Mutating a minibinder against a PAAR domain protein

The target, a PAAR domain-containing protein from Pseudomonadota: MLNNNVIVKGDITSHGGEVLEGCDDIQVEGIPVALIGHRVSCPRCEGTFLIEAGGATLQVNGRPVALEGMHTSCGAQLLARKKSLNARS

The starting binder, a 91-residue minibinder: QSILERAAKKVAKKFGVKEVSKELLKKFKKLIKKYGINIKRKEFINNFVRTAKSFKDYRKYGFSAKELKERGGKHMKFAIDFAEYLEKQAQ

The predicted pose of the binder on its target:
């Protein structure tokens, strides 16, 4: 049930932040998948924030995976790498 | 009212606290100083409110308050300490 909009470590946010963590147990193209509660930097909000729960049903160890469009605790939206490349087009 | 008082009132309102006492303001100021929170930034109130709302969702998925304080940045630490203070005042 993993789809192309899964968030991984290193993905960016609408605030210019970056996903700092992922779960090594599940990877997309060798990159750890982010879960709720993983850390995200935010230069706009001057801090580190955590991924909030959203509509994802897929869980790893009882914690939902992060999908594109979900938010951090500062309100930033998570952006998938592949989508950010397409958004330029 | 000072910027501090306005911030404290808005935050307390989200926790259902109607009046901001002198003691609440003192605690708020102490926590702002403890964690180095910049209350002058426009996003502060919204960041705090959203962080505080998210706290319950994280607890639902098994995160303890201690774990969230350790993992979270200064805004999460502030939100947890302030929420705990408010819970004690409501007892």
């Amino acid at each position: 049930m993993l789809n192309n909009n899964v968030i991984v470590k290193g993905d960016i946010t609408s605030h210019g932040g970056e996903v700092l963590e992922g779960c090594d147990d599940i990877q997309v193209e060798g990159i750890p998948v982010a879960l709720i509660g993983h850390r995200v930097s935010c230069p706009r909000c001057e801090g580190t924030f955590l991924i909030e729960a959203g509509g994802a049903t897929l869980q790893v160890n009882g914690r939902p995976v992060a999908l594109e469009g979900m938010h951090t605790s500062c309100g930033a939206q998570l952006l998938a790498r592949k989508k950010s490349l397409n958004a330029r087009s | 009212q000072s910027i501090l008082e306005r911030a404290a009132k808005k935050v307390a309102k989200k926790f259902g606290v109607k009046e901001v006492s002198k003691e609440l303001l003192k605690k708020f100021k102490k926590l702002i100083k403890k964690y180095g929170i910049n209350i002058k930034r426009k996003e502060f109130i919204n960041n705090f409110v959203r962080t505080a709302k998210s706290f319950k969702d994280y607890r639902k998925y098994g995160f303890s308050a201690k774990e969230l304080k350790e993992r979270g940045g200064k805004h999460m630490k502030f939100a947890i300490d302030f929420a705990e203070y408010l819970e004690k005042q409501a007892q």

The site on the target combines strands, which carry Phe49 and Leu50, with loops, which carry Ile36, Ala53 and the stretch around Ser73. Charged residues such as Glu21, Glu46, Glu52 and Arg63 lie among them. The binder meets this surface mainly through its third helix, helped by nearby loops and helices 4 and 5.

All structures and binding outcomes here are computed, and none is measured. Each round tests a binder mutation against the reference, the best design so far, beginning with the starting binder.

Round 1. Is R50K predicted to weaken or strengthen the binder's grip?

Result: Weaken it. In helix 3, the binder's Arg50 forms a salt bridge with target Glu52, hydrogen-bonds to the Thr72 backbone and lies against His71 and Ser73 through Gly75. Lysine keeps the bridge and the Ser73 contact but loses the rest. Charge alone seems insufficient without arginine's broad, hydrogen-bonding tip.

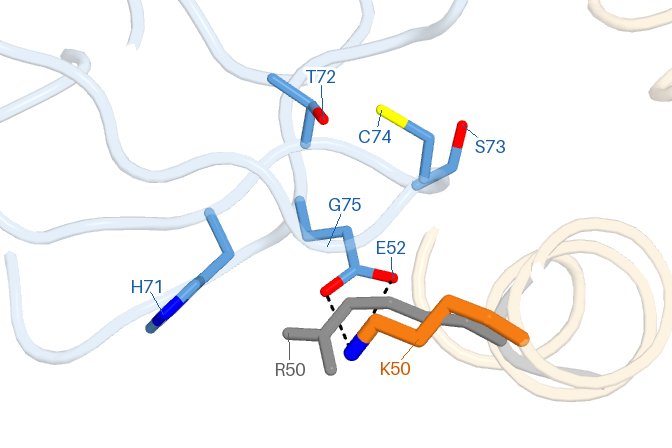
R50K, with the old side chain in gray, the new one in orange, and target Glu52 and His71 through Gly75 in blue. Here and below, any dashes link polar atoms that lie close in one sampled model; the text follows the consensus of the predictions, so the two can differ.

Round 2. Should the R71Q variant bind better or worse than the reference?

Result: Worse; predicted binding drops. The binder's Arg71, in helix 4, pairs with target Glu21 and hydrogen-bonds to the Gly37 backbone. Neutral glutamine does neither and rests against target Arg39. The salt bridge from binder Glu67 to target Arg63 also disappears.

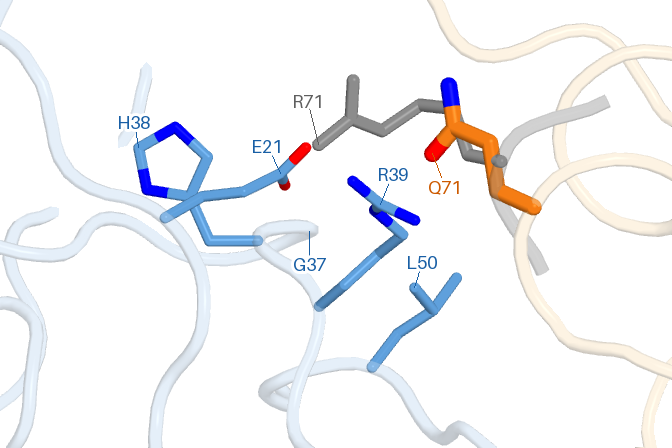
R71Q beside target Glu21, Gly37 and Arg39.

Round 3. Is R41D deleterious to binding?

Result: Yes, in the prediction. From a binder loop, Arg41 forms a salt bridge with target Glu46 and a hydrogen bond to the Arg44 backbone. Aspartate, short and of the same charge as Glu46, makes no lasting contact. Binder Glu67 again loses its bridge.

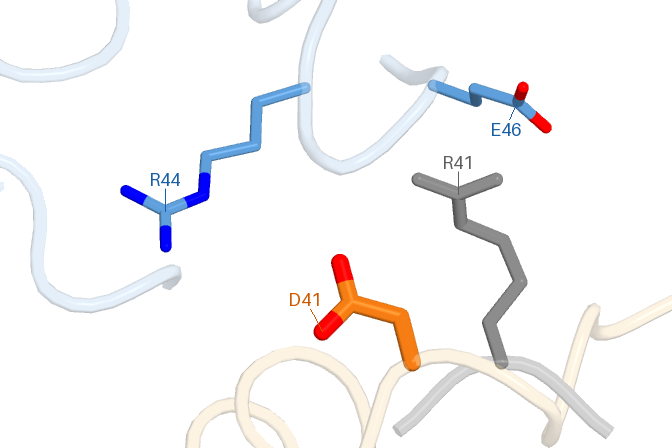
R41D beside target Arg44 and Glu46.

Round 4. Does K74I loosen or tighten the modelled grip?

Result: Neither; it is essentially unchanged. The binder's Lys74, in helix 5, only grazes target Glu46, and isoleucine finds no stable partner. Binder Arg41 loses its packing against Glu46 at no evident cost. The starting design remains the reference.

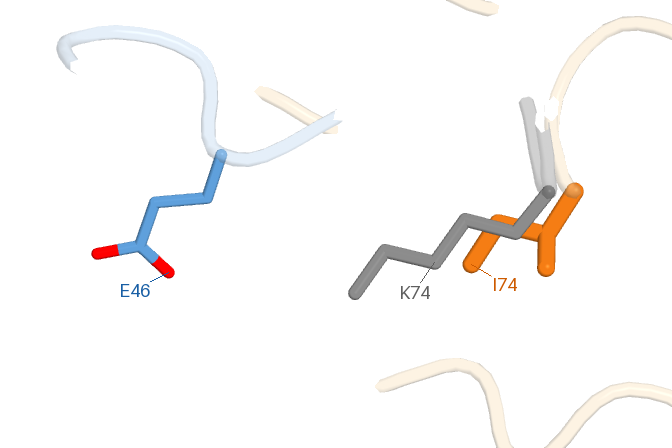
K74I near target Glu46.

Round 5. Is the Y58L variant expected to bind better or worse than the reference?

Result: Better, and it becomes the reference. The binder's Tyr58, in helix 3, contacts target Gly37 and Leu50 through Glu52, with hydrogen bonds to the Leu50 and Ile51 backbones. Leucine gives up those bonds but nestles among Ile36, Gly37, Leu50 and Ala53, suggesting that a compact aliphatic group suits this nonpolar patch. Binder Ser54 also shifts from target Glu52 to Ser73, and binder His75 gains a hydrogen bond to the target's Cys45 backbone.

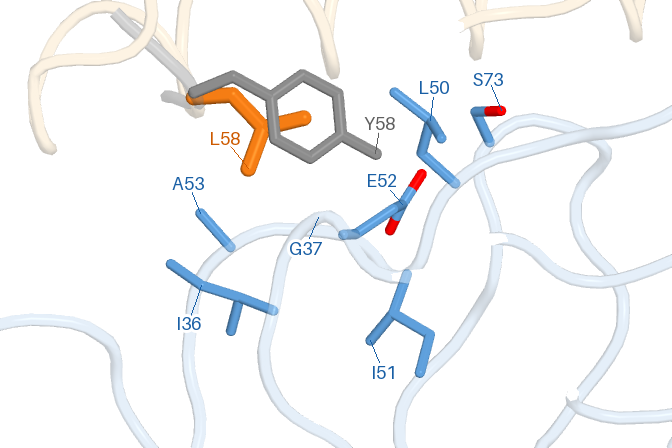
Y58L among target Ile36, Gly37, Leu50, Ile51, Glu52 and Ala53.

Round 6. Is R71D harmful to predicted binding?

Result: Yes, severely. The binder's Arg71 holds target Glu21 and the Gly37 backbone, despite the like charge of target Arg39 nearby. With aspartate, no reliable bound arrangement emerges. Losing arginine's reach and bringing a negative charge toward Glu21 probably outweighs any attraction to Arg39.

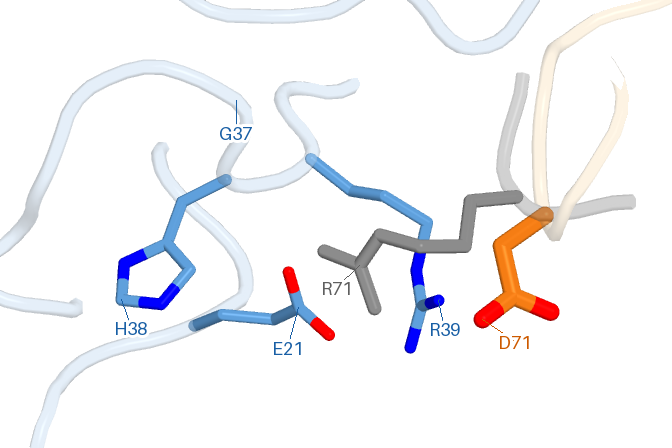
R71D, laid onto the earlier design's pose, beside target Glu21, Gly37 and Arg39.

Round 7. Does E43K weaken or strengthen the computed grip?

Result: It weakens it. The binder's Glu43, in helix 3, just brushes target Arg44 and Cys45, while lysine makes no persistent contact. Binder Asn47 also comes away from target Cys45 and Phe49. A positive charge near Arg44 may be unwelcome, though such faint contacts explain little.

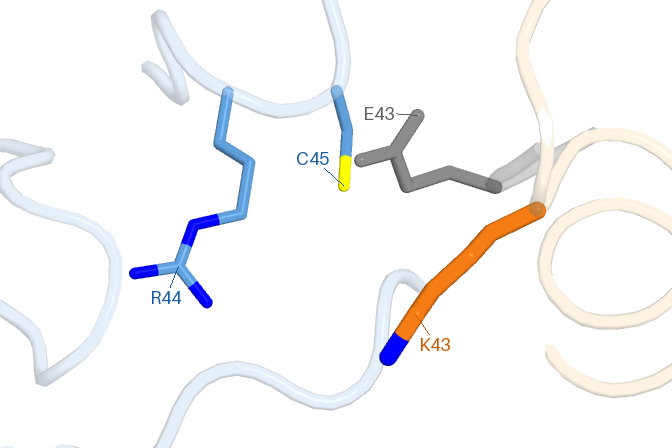
E43K near target Arg44 and Cys45.

Round 8. Should the R50M variant bind better or worse than the reference?

Result: Worse, by prediction. In this reference, binder Arg50 pairs with target Glu52 and touches Gly75. Methionine lies against Cys74 and Gly75 but cannot form the salt bridge. A new hydrogen bond from binder Asn47 to the target's Cys74 backbone apparently fails to compensate.

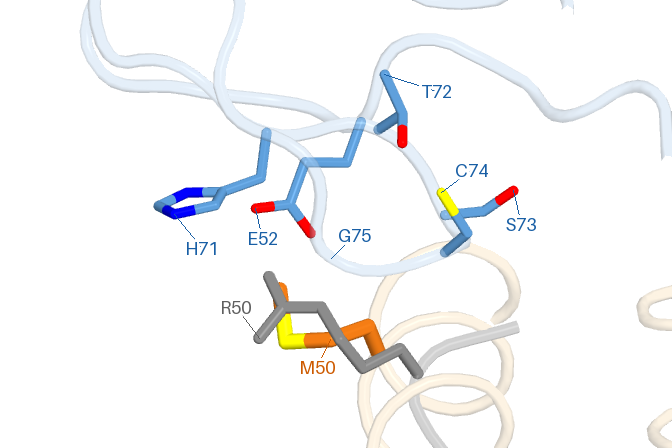
R50M beside target Glu52, Cys74 and Gly75.

Round 9. Is R50F deleterious to binding?

Result: Yes; predicted binding falls sharply. Phenylalanine covers target His71 and Ser73 through Gly75, but forfeits arginine's bridge to Glu52. Binder Leu58 loses target Ala53, and target Arg63 loses its bridge to binder Glu67 and sits close to binder Arg71. The rigid ring may unsettle the wider interface.

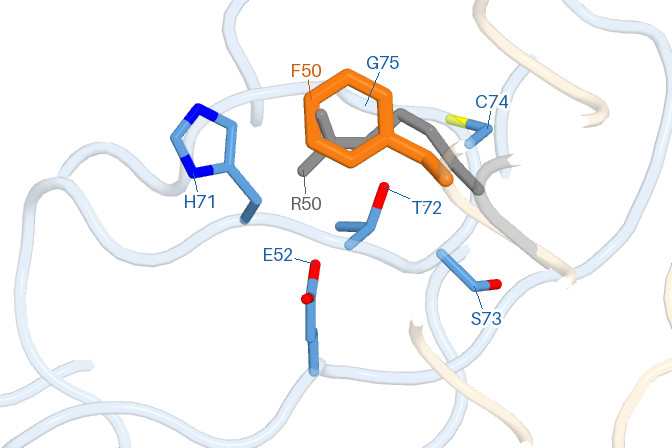
R50F beside target Glu52 and His71 through Gly75.

Round 10. Is G73R predicted to loosen or tighten the grip?

Result: Loosen it greatly. The binder's Gly73 sits in the loop before helix 5, in faint contact with target Thr48. The arginine variant yields no dependable complex. There may be no room for a large side chain, or the loop may need glycine's flexibility.

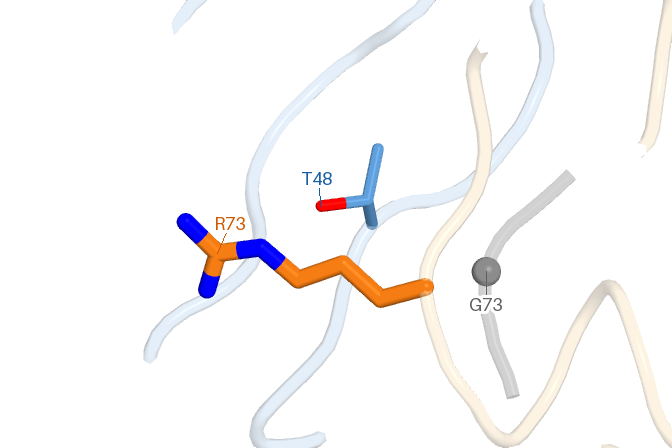
G73R near target Thr48.

Round 11. Does the Y61I variant bind better or worse than the reference in the model?

Result: Worse. The binder's Tyr61, in helix 3, spans target Ile36, Ala53 and Pro64, whereas isoleucine reaches only Ile36. Neighboring Leu58 also loses target Ile36 and Gly37. The ring's breadth seems to matter here, beyond simple hydrophobicity.

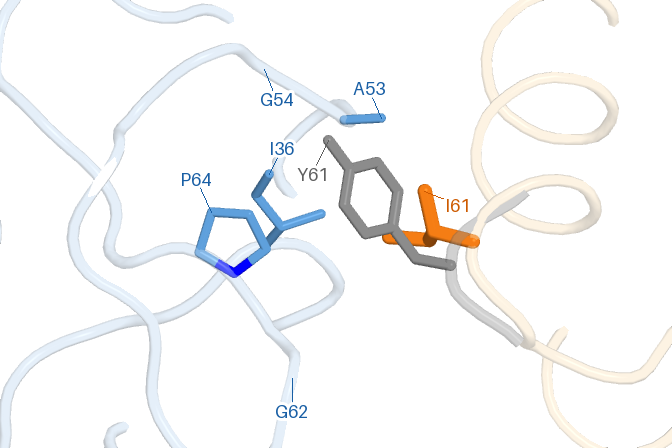
Y61I beside target Ile36, Ala53 and Pro64.

Round 12. Is T51N harmful to predicted binding?

Result: No; it is advantageous, and joins Y58L in the reference. In helix 3, the binder's Thr51 hydrogen-bonds to the target's Ser73 backbone through both its main chain and its side chain. Asparagine loses the main-chain link but bonds to both the backbone and side chain of Ser73, and leans on Phe49. Its amide, both a donor and an acceptor, plausibly fits better, although binder Ser54 loses touch with Ser73.

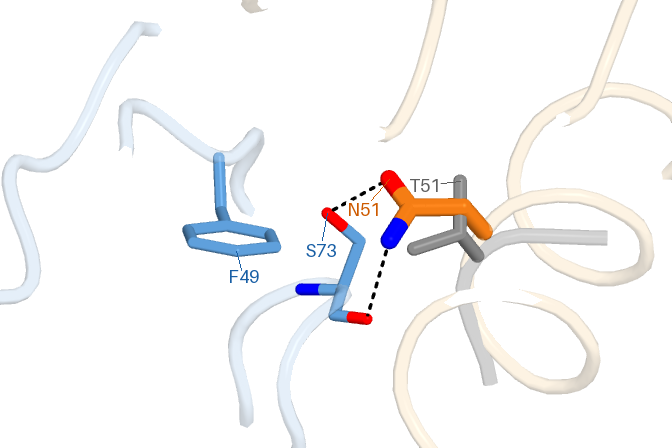
T51N beside target Phe49 and Ser73.

Round 13. Does R71H weaken or strengthen the modelled grip?

Result: It weakens it greatly. Histidine, shorter and mostly uncharged, loses arginine's bridge to target Glu21 and merely skims Arg39, Thr48 and Leu50. Binder Glu67 loses its bridge too. Glutamine, aspartate and histidine all lack a long, positive side chain, the likely requirement at this position.

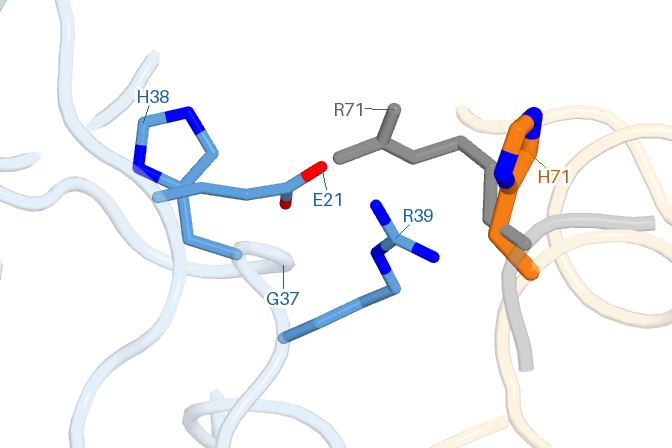
R71H beside target Glu21, Gly37 and Arg39.

Round 14. Is the F63S variant expected to bind better or worse than the reference?

Result: Neither; it is about the same, so the reference stands. The binder's Phe63, in a loop, rests on target Ile36, Gly37 and Arg63, and serine holds none of them. The contacts do not explain why losing the ring costs so little.

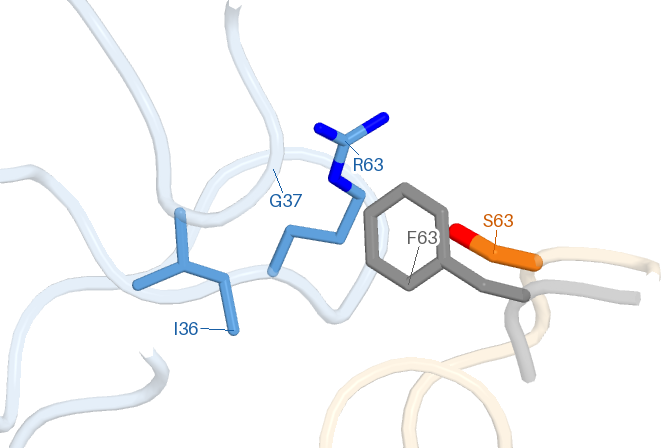
F63S beside target Ile36, Gly37 and Arg63.

Round 15. Is N51P deleterious to binding?

Result: Yes, severely in the prediction. The binder's Asn51 bonds to target Ser73 and leans on Phe49, but with proline no credible bound structure appears. Proline cannot donate hydrogen bonds and probably distorts helix 3, which carries much of the interface.

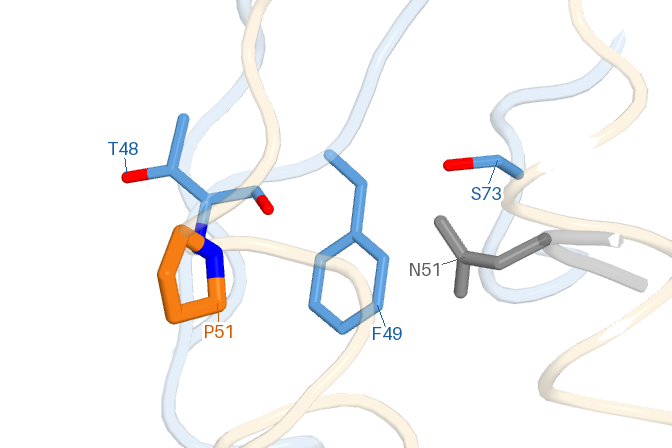
N51P, laid onto the earlier design's pose, beside target Thr48, Phe49 and Ser73.

Round 16. Does H75M loosen or tighten the computed grip?

Result: Neither appreciably, and it is not kept. The binder's His75, in helix 5, hydrogen-bonds to the target's Cys45 backbone and contacts Phe49. Methionine only grazes Phe49, and binder Glu43 loses target Cys45. These contacts appear dispensable.

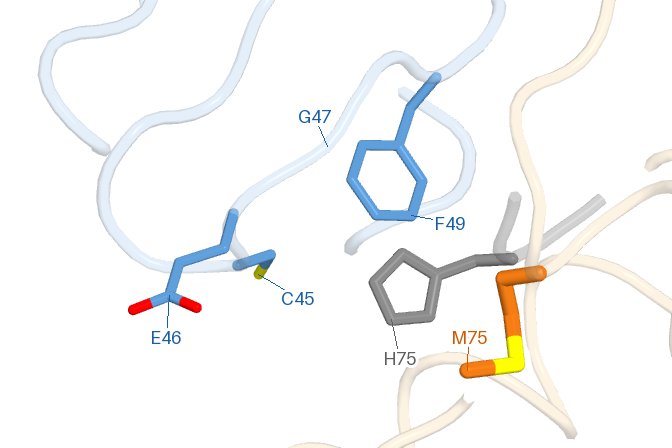
H75M beside target Cys45 and Phe49.

The best design overall is T51N/Y58L, which has a confidently modelled interface and is predicted to bind far better than the starting binder.

Its sequence: QSILERAAKKVAKKFGVKEVSKELLKKFKKLIKKYGINIKRKEFINNFVRNAKSFKDLRKYGFSAKELKERGGKHMKFAIDFAEYLEKQAQ

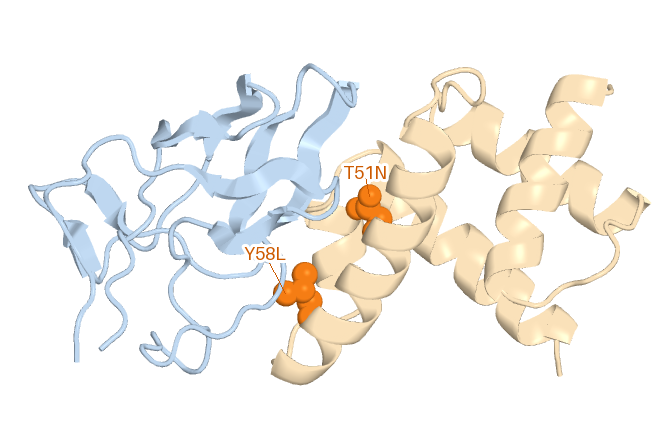
The final complex, with the target in pale blue, the binder in pale orange and the T51N/Y58L side chains as orange spheres.

What does this target want from a binder? The predictions favor arginine at binder positions 41, 50 and 71, facing target Glu46, Glu52 and Glu21 respectively. Along helix 3, they favor asparagine at 51 for target Ser73 and Phe49, leucine at 58 for the nonpolar patch around Ile36 and Leu50, and a broad tyrosine ring at 61 to span Ile36, Ala53 and Pro64. Binder positions 63, 74 and 75 each tolerate the one substitution tried.

The predictions disfavor replacing those arginines, even with lysine at 50, as well as lysine at 43 and isoleucine at 61. The heaviest predicted penalties come from aspartate or histidine at 71, phenylalanine at 50, proline at 51 and arginine in place of the binder's Gly73.